User: The target is an N-acetyltransferase domain-containing protein from Cronobacter sakazakii, and the binder is a nanobody.

Target sequence: MATDGVQPDDLHRRLCERGYSAVVVNANDAPVGFINGDYIDGALHILGVAVKRDCQGMGLGKRLMADAIRHAREKQLTALTLTTFRNVPWNQPFYARLGFSVISEADMPDALARLLDEEAAHGFARDSRCAMRLSL

Starting nanobody: QVKLQESGGGLVQPGESLTLSCAVSVRTLEFYNLGWYRQAPGKQREMVASIDIFDDTDYLDSVKGRFTVSRDNTKNTVKLQMNSLKPEDTAIYYCNAGEVRIDPKLNYWGQGTQVTVSS

Backbone model:
């Protein structure tokens, strides 16, 4: 077993226990970003995206999301979905530039509505969160 | 349910050192951002030190150079080494953990440990 705490293969494998995942590494094979998601109702639902601080602003979040899109197309999924805070200034513009749009309450799939309700039960007010979709 | 248990608090003299430790009851600590917060009487809780999943750290300005946060993913612990303690460091210190593989990230808190630096 490799000795540097987290190996790209080990991190990727553990993330894949929840469905989809991808890791971006630097020239020394150290992980500097990841993305993970679950398959829900024919869509890839993105759960976590993180990029190491000194690697931010280098387009790694876009590259991670591009891999998720490629993967969803290969799996013949119909969309990507995610939930996010409505009022964080860079969140919605970032996702909108990738092609995501906010899902209205009238169009909200039951599975995503249940996720937002669970978030509210944990203290994340329903009106502070939204769901977004990228149709494939 | 994630549980956090702090230890290592106590009464010390100015200039002395303490090491706080927090045991985190999870299988995979490497997927948690970790931190130490403190709250003195009559004041709001404030972030003291944090260490994320990539080992990037942040510190409250008044403790930089004196405090060091570290994590041990194999022992499921996060530690705060506090050197050159001052009476102003007197507070209850809380451990915090937030898992990064879910959104929104749920934050889990310990019960706190008292640190008292005599004047």
């Amino acid at each position: 077993m490799a000795t540097d705490g987290v190996q790209p293969d080990d991190l990727h494998r553990r993330l894949c226990e929840r469905g989809y995942s991808a890791v971006v590494v630097n020239a020394n094979d150290a992980p500097v970003g990841f993305i993970n998601g679950d398959y829900i109702d024919g869509a890839l639902h993105i759960l976590g995206v993180a990029v190491k601080r000194d690697c931010q602003g280098m387009g790694l979040g876009k590259r991670l999301m591009a891999d998720a899109i490629r993967h969803a197309r290969e799996k013949q999924l119909t969309a990507l979905t995610l939930t996010t805070f409505r009022n964080v200034p860079w969140n919605q513009p970032f996702y909108a530039r990738l092609g995501f749009s906010v899902i209205s309450e009238a169009d909200m799939p039951d599975a995503l509505a249940r996720l937002l309700d669970e978030e509210a039960a944990h203290g994340f007010a329903r009106d502070s969160r939204c769901a977004m979709r990228l149709s494939l | 349910q994630v549980k956090l248990q702090e230890s290592g608090g106590g009464l010390v003299q100015p200039g002395e050192s303490l090491t706080l430790s927090c045991a985190v009851s999870v299988r995979t600590l490497e997927f948690y951002n970790l931190g130490w917060y403190r709250q003195a009487p009559g004041k709001q809780r404030e972030m003291v030190a944090s260490i994320d999943i990539f080992d990037d750290t942040d510190y409250l300005d008044s403790v930089k150079g004196r405090f060091t946060v570290s994590r041990d993913n194999t022992k499921n612990t996060v530690k705060l080494q506090m050197n050159s303690l001052k009476p102003e460091d007197t507070a209850i210190y809380y451990c915090n953990a937030g898992e990064v593989r879910i959104d929104p990230k749920l934050n889990y808190w310990g019960q706190g440990t008292q640190v008292t630096v005599s004047s």

What is the site like?

Advisor: It spans strands, helices and loops of the target, mixing hydrophobic residues such as Phe34, Leu47 and Phe85 with charged ones such as Lys52, Glu118 and Arg129. All structures and binding changes here are computed predictions, not measurements. Numbering runs sequentially along each chain, without an antibody scheme.

User: What does the binder's Thr57 to Ser, in CDR2, do?

Advisor: The modelled interaction gets weaker. Thr57 hydrogen-bonds through its backbone to target Arg53, while the serine variant cannot be placed reliably. Serine has the same backbone, so that contact does not explain the loss.

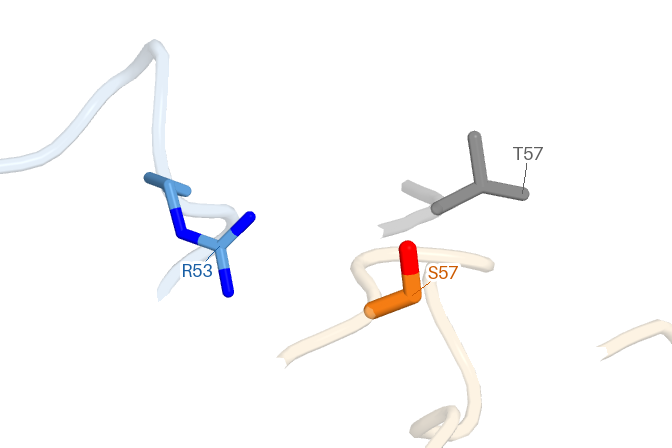
Thr57 to Ser near target Arg53, with the old side chain gray, the new one orange and target residues blue. In every panel, a dashed line is a polar contact in that particular model; the text goes by what most predictions agree on, which may be fewer bonds.

User: What about Val100 to Asn with Ile102 to Leu, in CDR3?

Advisor: This is expected to be a far weaker binder. Val100 rests against target Phe34 and Ile102 grazes target Leu47, but the variant has no dependable pose. A polar amide may suit the aromatic ring poorly, though neither replacement is isolated.

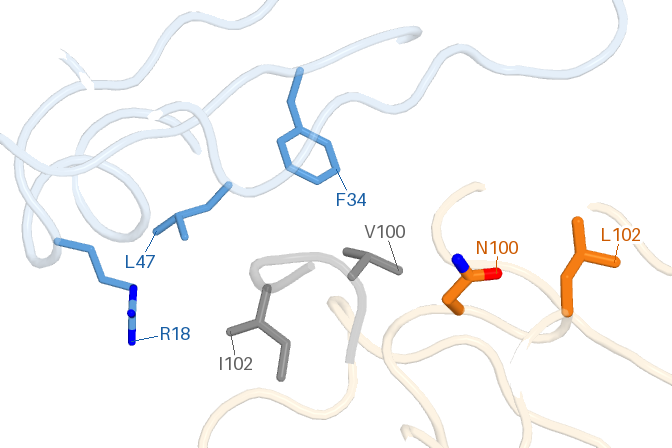
Ile102 to Leu and Val100 to Asn, overlaid on the earlier pose, with target Arg18, Phe34 and Leu47.

User: And Ile53 to Lys with Asp58 to Val?

Advisor: The predicted effect is strongly negative. The binder's Ile53 also lies against target Phe34, and Asp58 forms a salt bridge with target Arg53. Adding charge at a hydrophobic contact or removing it from an ion pair could each explain why no clear binding mode remains.

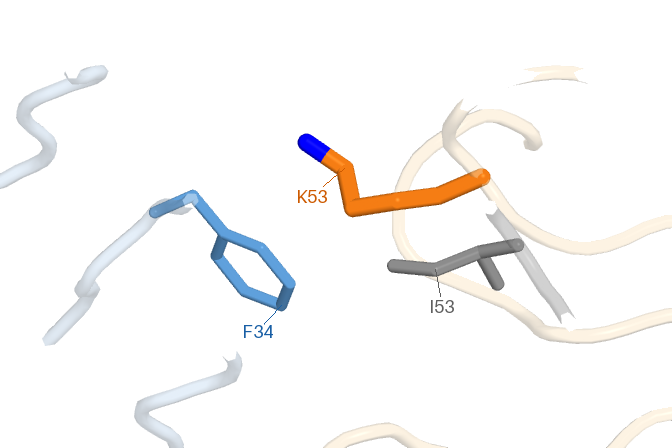
Ile53 to Lys beside target Phe34.

User: How does Thr57 to Val fare?

Advisor: Predicted binding is about the same, so the starting design remains the incumbent, the best so far. The backbone hydrogen bond to target Arg53 gives way to a faint contact. Valine shares threonine's branched shape and serine does not, which suggests that shape matters more here than the hydroxyl.

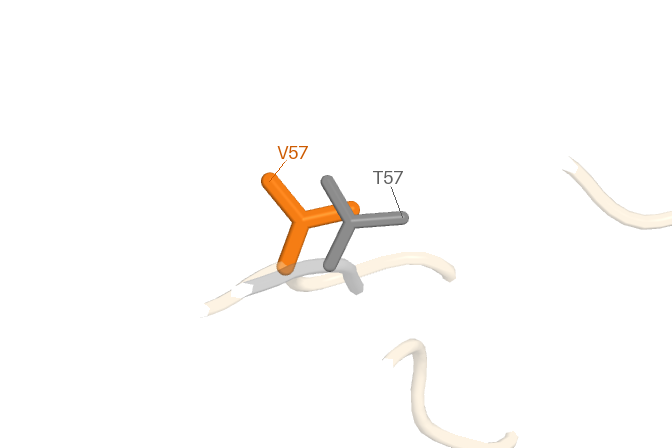
Thr57 to Val, with no target residue close enough to draw.

User: Suppose Thr57 to Val comes with Ile102 to Pro?

Advisor: That is expected to reduce affinity sharply, and the binder's placement becomes uncertain. Val57 alone is neutral, so suspicion falls on the proline. Ile102 only brushes target Leu47, but proline restricts the backbone and removes its amide hydrogen, which may distort CDR3.

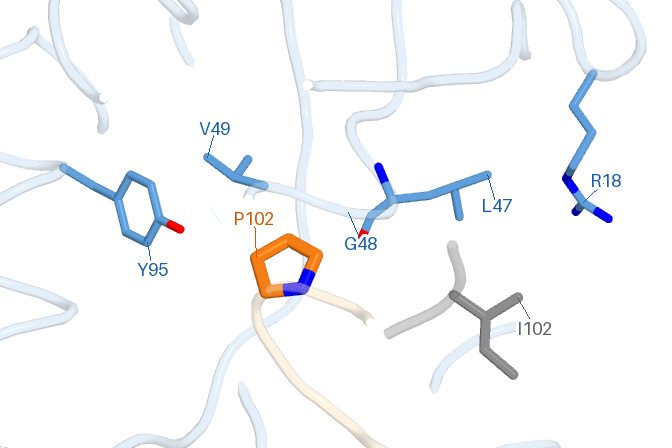
Ile102 to Pro, overlaid on the earlier pose, with target Arg18, Leu47, Gly48, Val49 and Tyr95.

User: What happens with Gly98 to Ala and Ile102 to Met?

Advisor: The modelled interaction gets stronger, and this becomes the incumbent. Binder position 98 has no consistent target contact before or after, and Met102 just grazes target Leu47, as isoleucine does. The pose shifts, but these contacts do not explain the gain. Alanine might steady the loop, or flexible methionine might fit more easily.

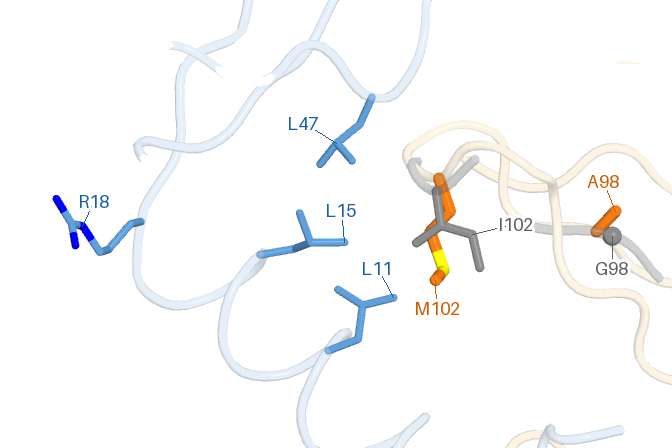
Ile102 to Met and Gly98 to Ala, with target Leu11, Leu15, Arg18 and Leu47.

User: On that incumbent, what of Asp56 to Asn, Thr57 to Arg and Leu106 to Thr?

Advisor: A much weaker binder is expected, with no reliable pose. Asp56 forms a salt bridge with target Lys52 and a hydrogen bond to the backbone of target Arg53. Removing its charge and adding arginine next door plausibly suits this positive patch badly. Threonine also offers less hydrophobic surface where Leu106 meets target His122.

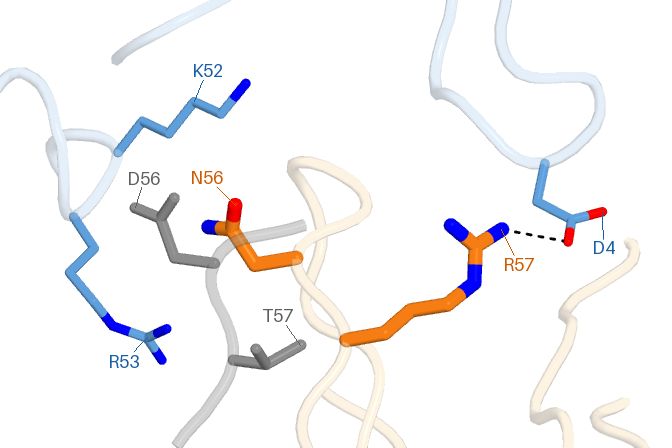
Asp56 to Asn and Thr57 to Arg, with target Asp4, Lys52 and Arg53.

User: And Asp56 to Ser with Asp58 to Val?

Advisor: The modelled interaction gets far weaker. These aspartates pair with target Lys52 and Arg53 respectively, and the variant finds no convincing position. Neither new side chain can form a salt bridge, so negative charge seems useful on this stretch of CDR2, though the trial cannot say which aspartate matters more.

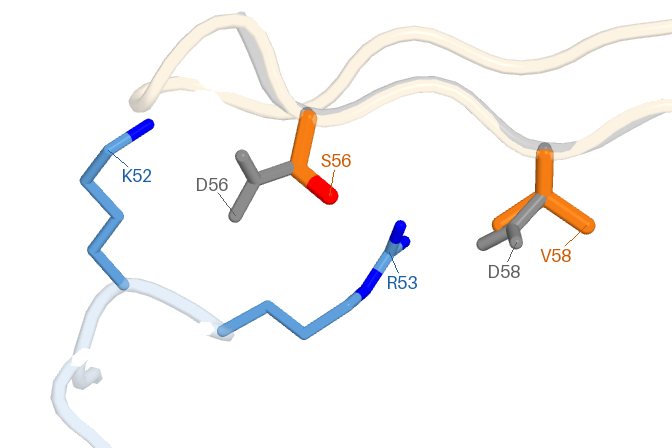
Asp56 to Ser and Asp58 to Val, overlaid on the earlier pose, with target Lys52 and Arg53.

User: What does Pro104 to Ile do?

Advisor: It is expected to enhance affinity greatly, and it joins the incumbent. Both side chains sit against target Phe85, Glu119, Phe124 and Arg129. Isoleucine may fill the space by the aromatic rings better, while freeing the backbone from proline's constraint.

The pose shifts too. Binder Phe31 now meets target Asn36 and binder Arg101 meets target Leu47, while binder Glu99 comes close to the like-charged target Glu118. In CDR2, Phe54 and Asp56 lose hydrogen bonds to target Lys52 and Arg53 respectively.

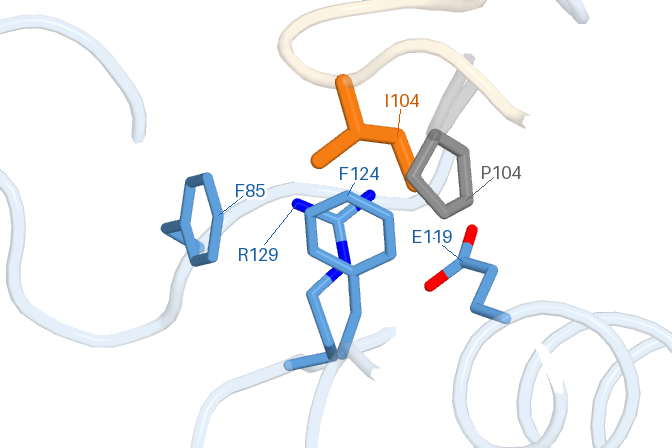
Pro104 to Ile among target Phe85, Glu119, Phe124 and Arg129.

User: How about Met102 to Ile, Asp103 to Gly and Asn107 to His?

Advisor: The predicted effect is heavily negative, leaving no trustworthy pose. In the shifted incumbent, Met102 nestles among target Ile46, Leu47, Gly48, Val49, Leu82 and Tyr95, with a backbone hydrogen bond to Leu47. Asp103 hydrogen-bonds to target Thr84, Asn91 and the Phe85 backbone, and pairs with target Arg129. Asn107 hardly reaches target His122. With three replacements, the loss cannot be pinned on one.

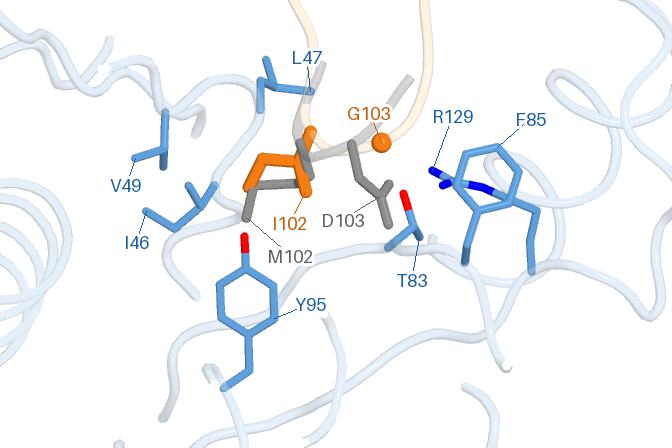
Met102 to Ile and Asp103 to Gly, with target residues including Leu47, Phe85, Tyr95 and Arg129.

User: And Phe54 to His, Arg101 to His and Asp103 to Glu?

Advisor: Together they are expected to reduce affinity severely, and the complex becomes ill defined. Phe54 covers target Pro31, Val32, Gly33, Ala50, Val51 and Lys52, a largely nonpolar patch that may suit histidine less. Histidine is also unlikely to keep Arg101's salt bridge to target Glu118, and glutamate may be too long for Asp103's hydrogen bonds. Any of these could contribute.

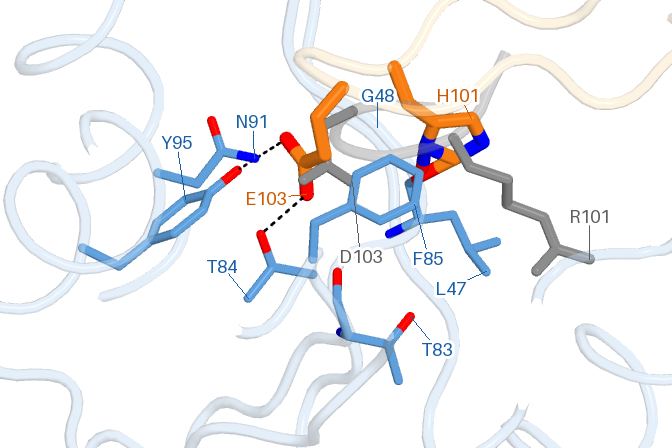
Asp103 to Glu and Arg101 to His, with target residues including Leu47, Thr84, Phe85 and Asn91.

User: What about Leu29 to Ser, in CDR1?

Advisor: The modelled interaction gets much weaker. Leu29 has no lasting target contact, whereas serine touches target Arg14 in a shifted pose. The binder's Arg27 and Tyr32 gain contacts, but its Phe31 leaves target Leu15 and Asn36, and its Phe54 leaves target Ala50. Leucine may support the loop shape that positions its neighbours.

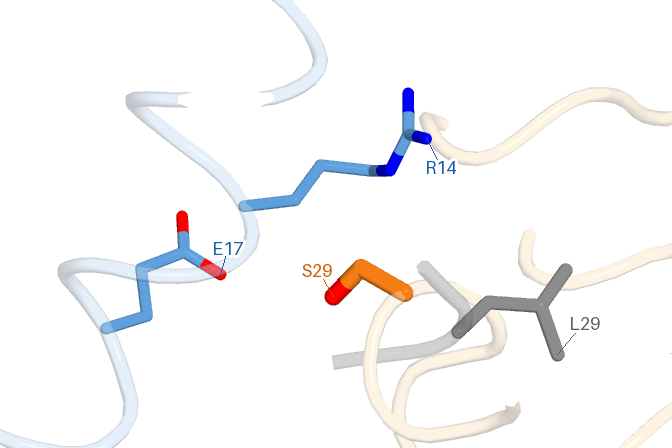
Leu29 to Ser near target Arg14 and Glu17.

User: What comes of Glu99 to Arg, Met102 to Ile and Lys105 to Ser?

Advisor: This is expected to be a stronger binder, and all three carry forward. Glu99's close approach to target Glu118 disappears, and Arg99 hydrogen-bonds to target Asn36. Ile102 keeps the backbone bond to target Leu47 and lies against target Gly48, Leu82 and Tyr95. Position 105 only skims target Phe124 either way, while binder Tyr108 gains a hydrogen bond to target Glu118. Relief of charge repulsion is a plausible reason, but it is not isolated.

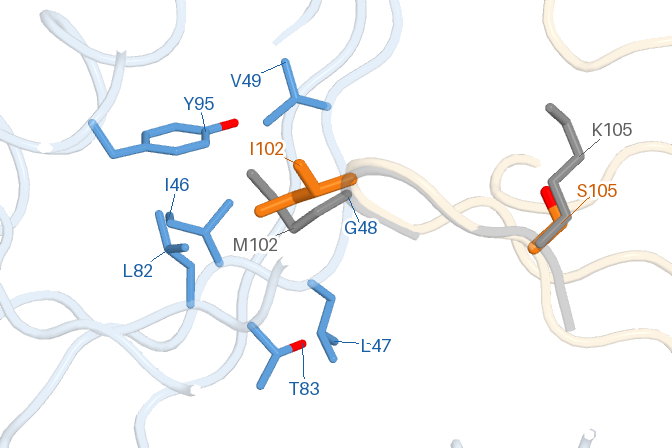
Met102 to Ile and Lys105 to Ser, with target residues including Leu47, Gly48, Leu82 and Tyr95.

User: And Arg99 to Glu, Asp103 to Gly and Ile104 to Pro?

Advisor: The predicted effect is very negative, with no settled pose. The trial removes Arg99, which bonds to target Asn36, strips the carboxylate that pairs with target Arg129, and returns proline to the patch by target Phe85 and Phe124. The earlier single replacement at 104 makes proline a likely contributor.

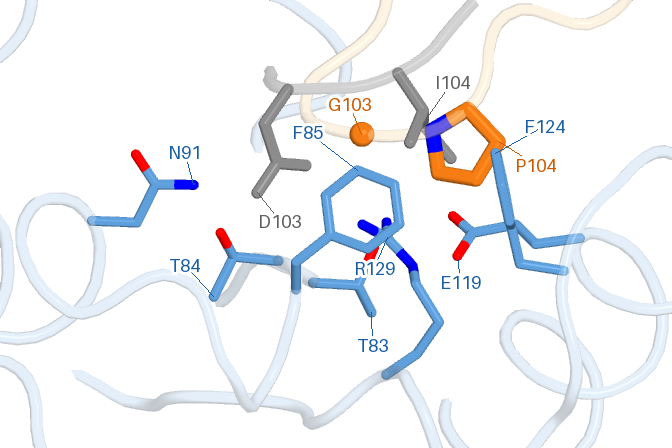
Asp103 to Gly and Ile104 to Pro, with target residues including Thr84, Phe85, Phe124 and Arg129.

User: What does Asp103 to Gly do alone?

Advisor: Predicted binding is essentially unchanged, and the incumbent keeps aspartate. Glycine loses the hydrogen bonds and salt bridge, retaining only a light touch on target Phe85. Meanwhile Ile102 gains contact with target Val49 and a backbone hydrogen bond to target Arg129. These may compensate, or aspartate's bonds may only just repay the cost of shedding water. Glycine alone therefore seems unlikely to explain the earlier combined losses.

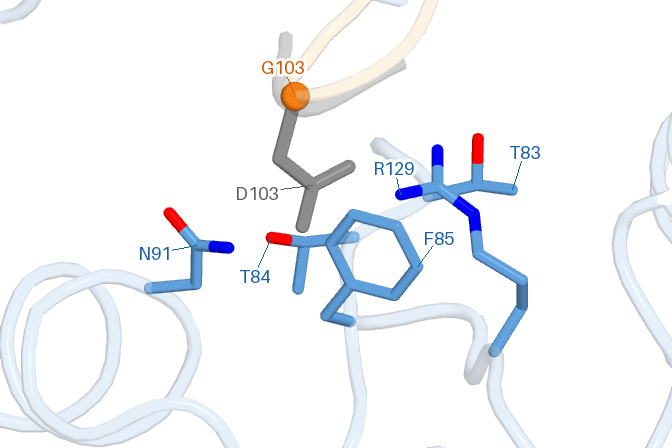
Asp103 to Gly, with target Thr83, Thr84, Phe85, Asn91 and Arg129.

User: How do Ile53 to Val, Ile104 to Pro and Ser105 to Gly fare?

Advisor: The variant is expected to be a far weaker binder. Val53 still meets target Phe34, and Gly105 still skims target Phe124. Pro104, however, keeps only target Phe85, losing Glu119, Phe124 and Arg129. The binder's Arg99 and Arg101 also lose contacts, although CDR1 gains some. This fits a preference for isoleucine at 104, without clearing the other replacements.

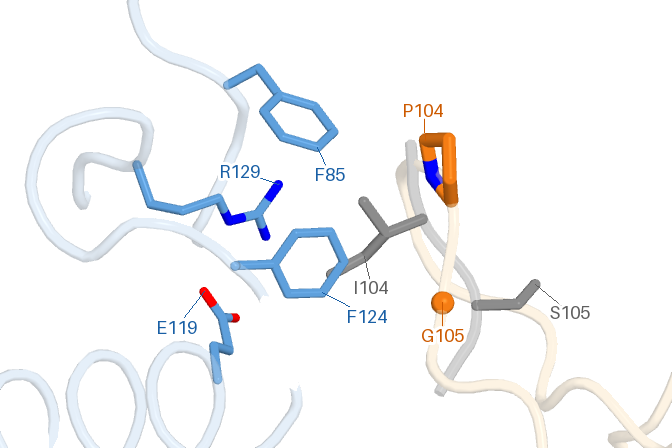
Ile104 to Pro and Ser105 to Gly, with target Phe85, Glu119, Phe124 and Arg129.

User: What about Phe54 to Met?

Advisor: It is expected to reduce affinity. Methionine covers most of the same patch but misses target Val51. Elsewhere, Arg99 loses its bond to target Asn36, while Ile102 picks up target Val49. A flat, rigid ring probably fits this surface better than a flexible hydrophobic chain.

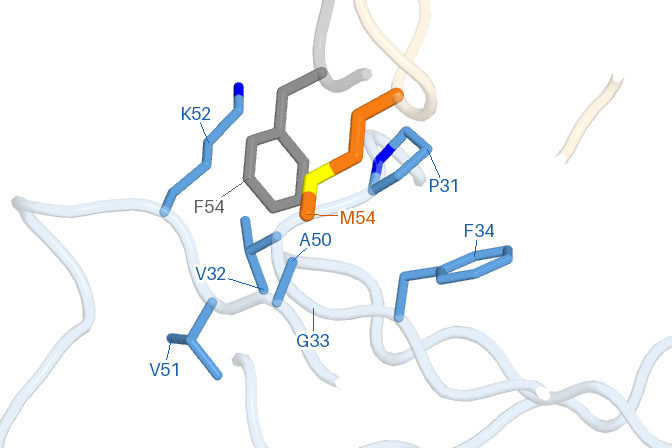
Phe54 to Met, with target residues including Pro31, Val32, Gly33, Ala50, Val51 and Lys52.

User: And Asn33 to Asp, Ala98 to Gly and Asp103 to Gly?

Advisor: The modelled interaction gets weaker. Gly103 gives up its polar contacts and Ile102 gains others, much as in the neutral single replacement. That points toward binder positions 33 and 98, or the combination. Neither contacts the target consistently before or after, so an effect on loop shape is possible but unproven.

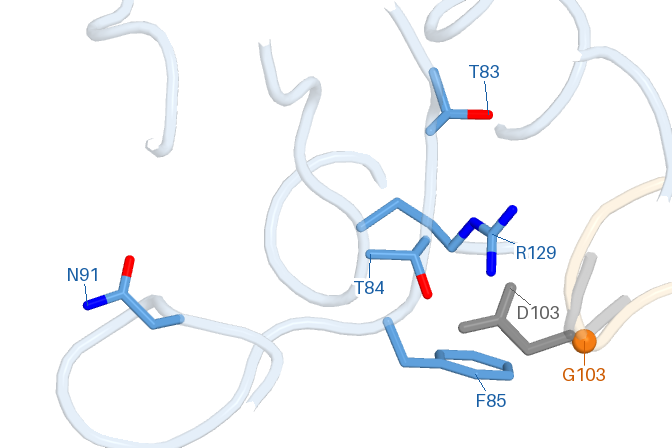
Asp103 to Gly beside target Thr83, Thr84, Phe85, Asn91 and Arg129.

User: Which design is best overall, and what does this target want?

Advisor: The best carries Gly98 to Ala, Glu99 to Arg, Pro104 to Ile and Lys105 to Ser, with position 102 back at isoleucine. It is expected to be a far stronger binder than the start, and its interface is predicted with confidence.

Final nanobody: QVKLQESGGGLVQPGESLTLSCAVSVRTLEFYNLGWYRQAPGKQREMVASIDIFDDTDYLDSVKGRFTVSRDNTKNTVKLQMNSLKPEDTAIYYCNAARVRIDISLNYWGQGTQVTVSS

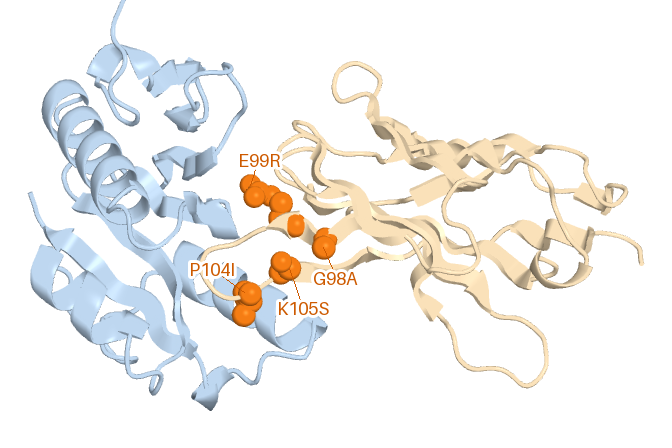
The whole final complex, with the target pale blue, the binder pale orange and side chains that differ from the start as orange spheres.

The predictions favor hydrophobic anchors in both CDR2 and CDR3. The clearest are Ile104 against target Phe85 and Phe124, and aromatic Phe54 on the patch around target Val32 and Val51. Alongside them, binder Ile53 covers target Phe34, Leu106 meets target His122, and position 102 takes isoleucine or methionine with a backbone free to bond to target Leu47.

They also favor complementary charge, although that evidence comes from combined replacements: acidic Asp56 by target Lys52, basic Arg101 by target Glu118 and Glu119, and arginine over glutamate at binder position 99. Asp103 is richly connected, yet glycine serves about as well.

The predictions argue against proline at binder positions 104 and probably 102, methionine at 54, and serine at 29 or 57. Leu29 is worth keeping even without a steady contact of its own.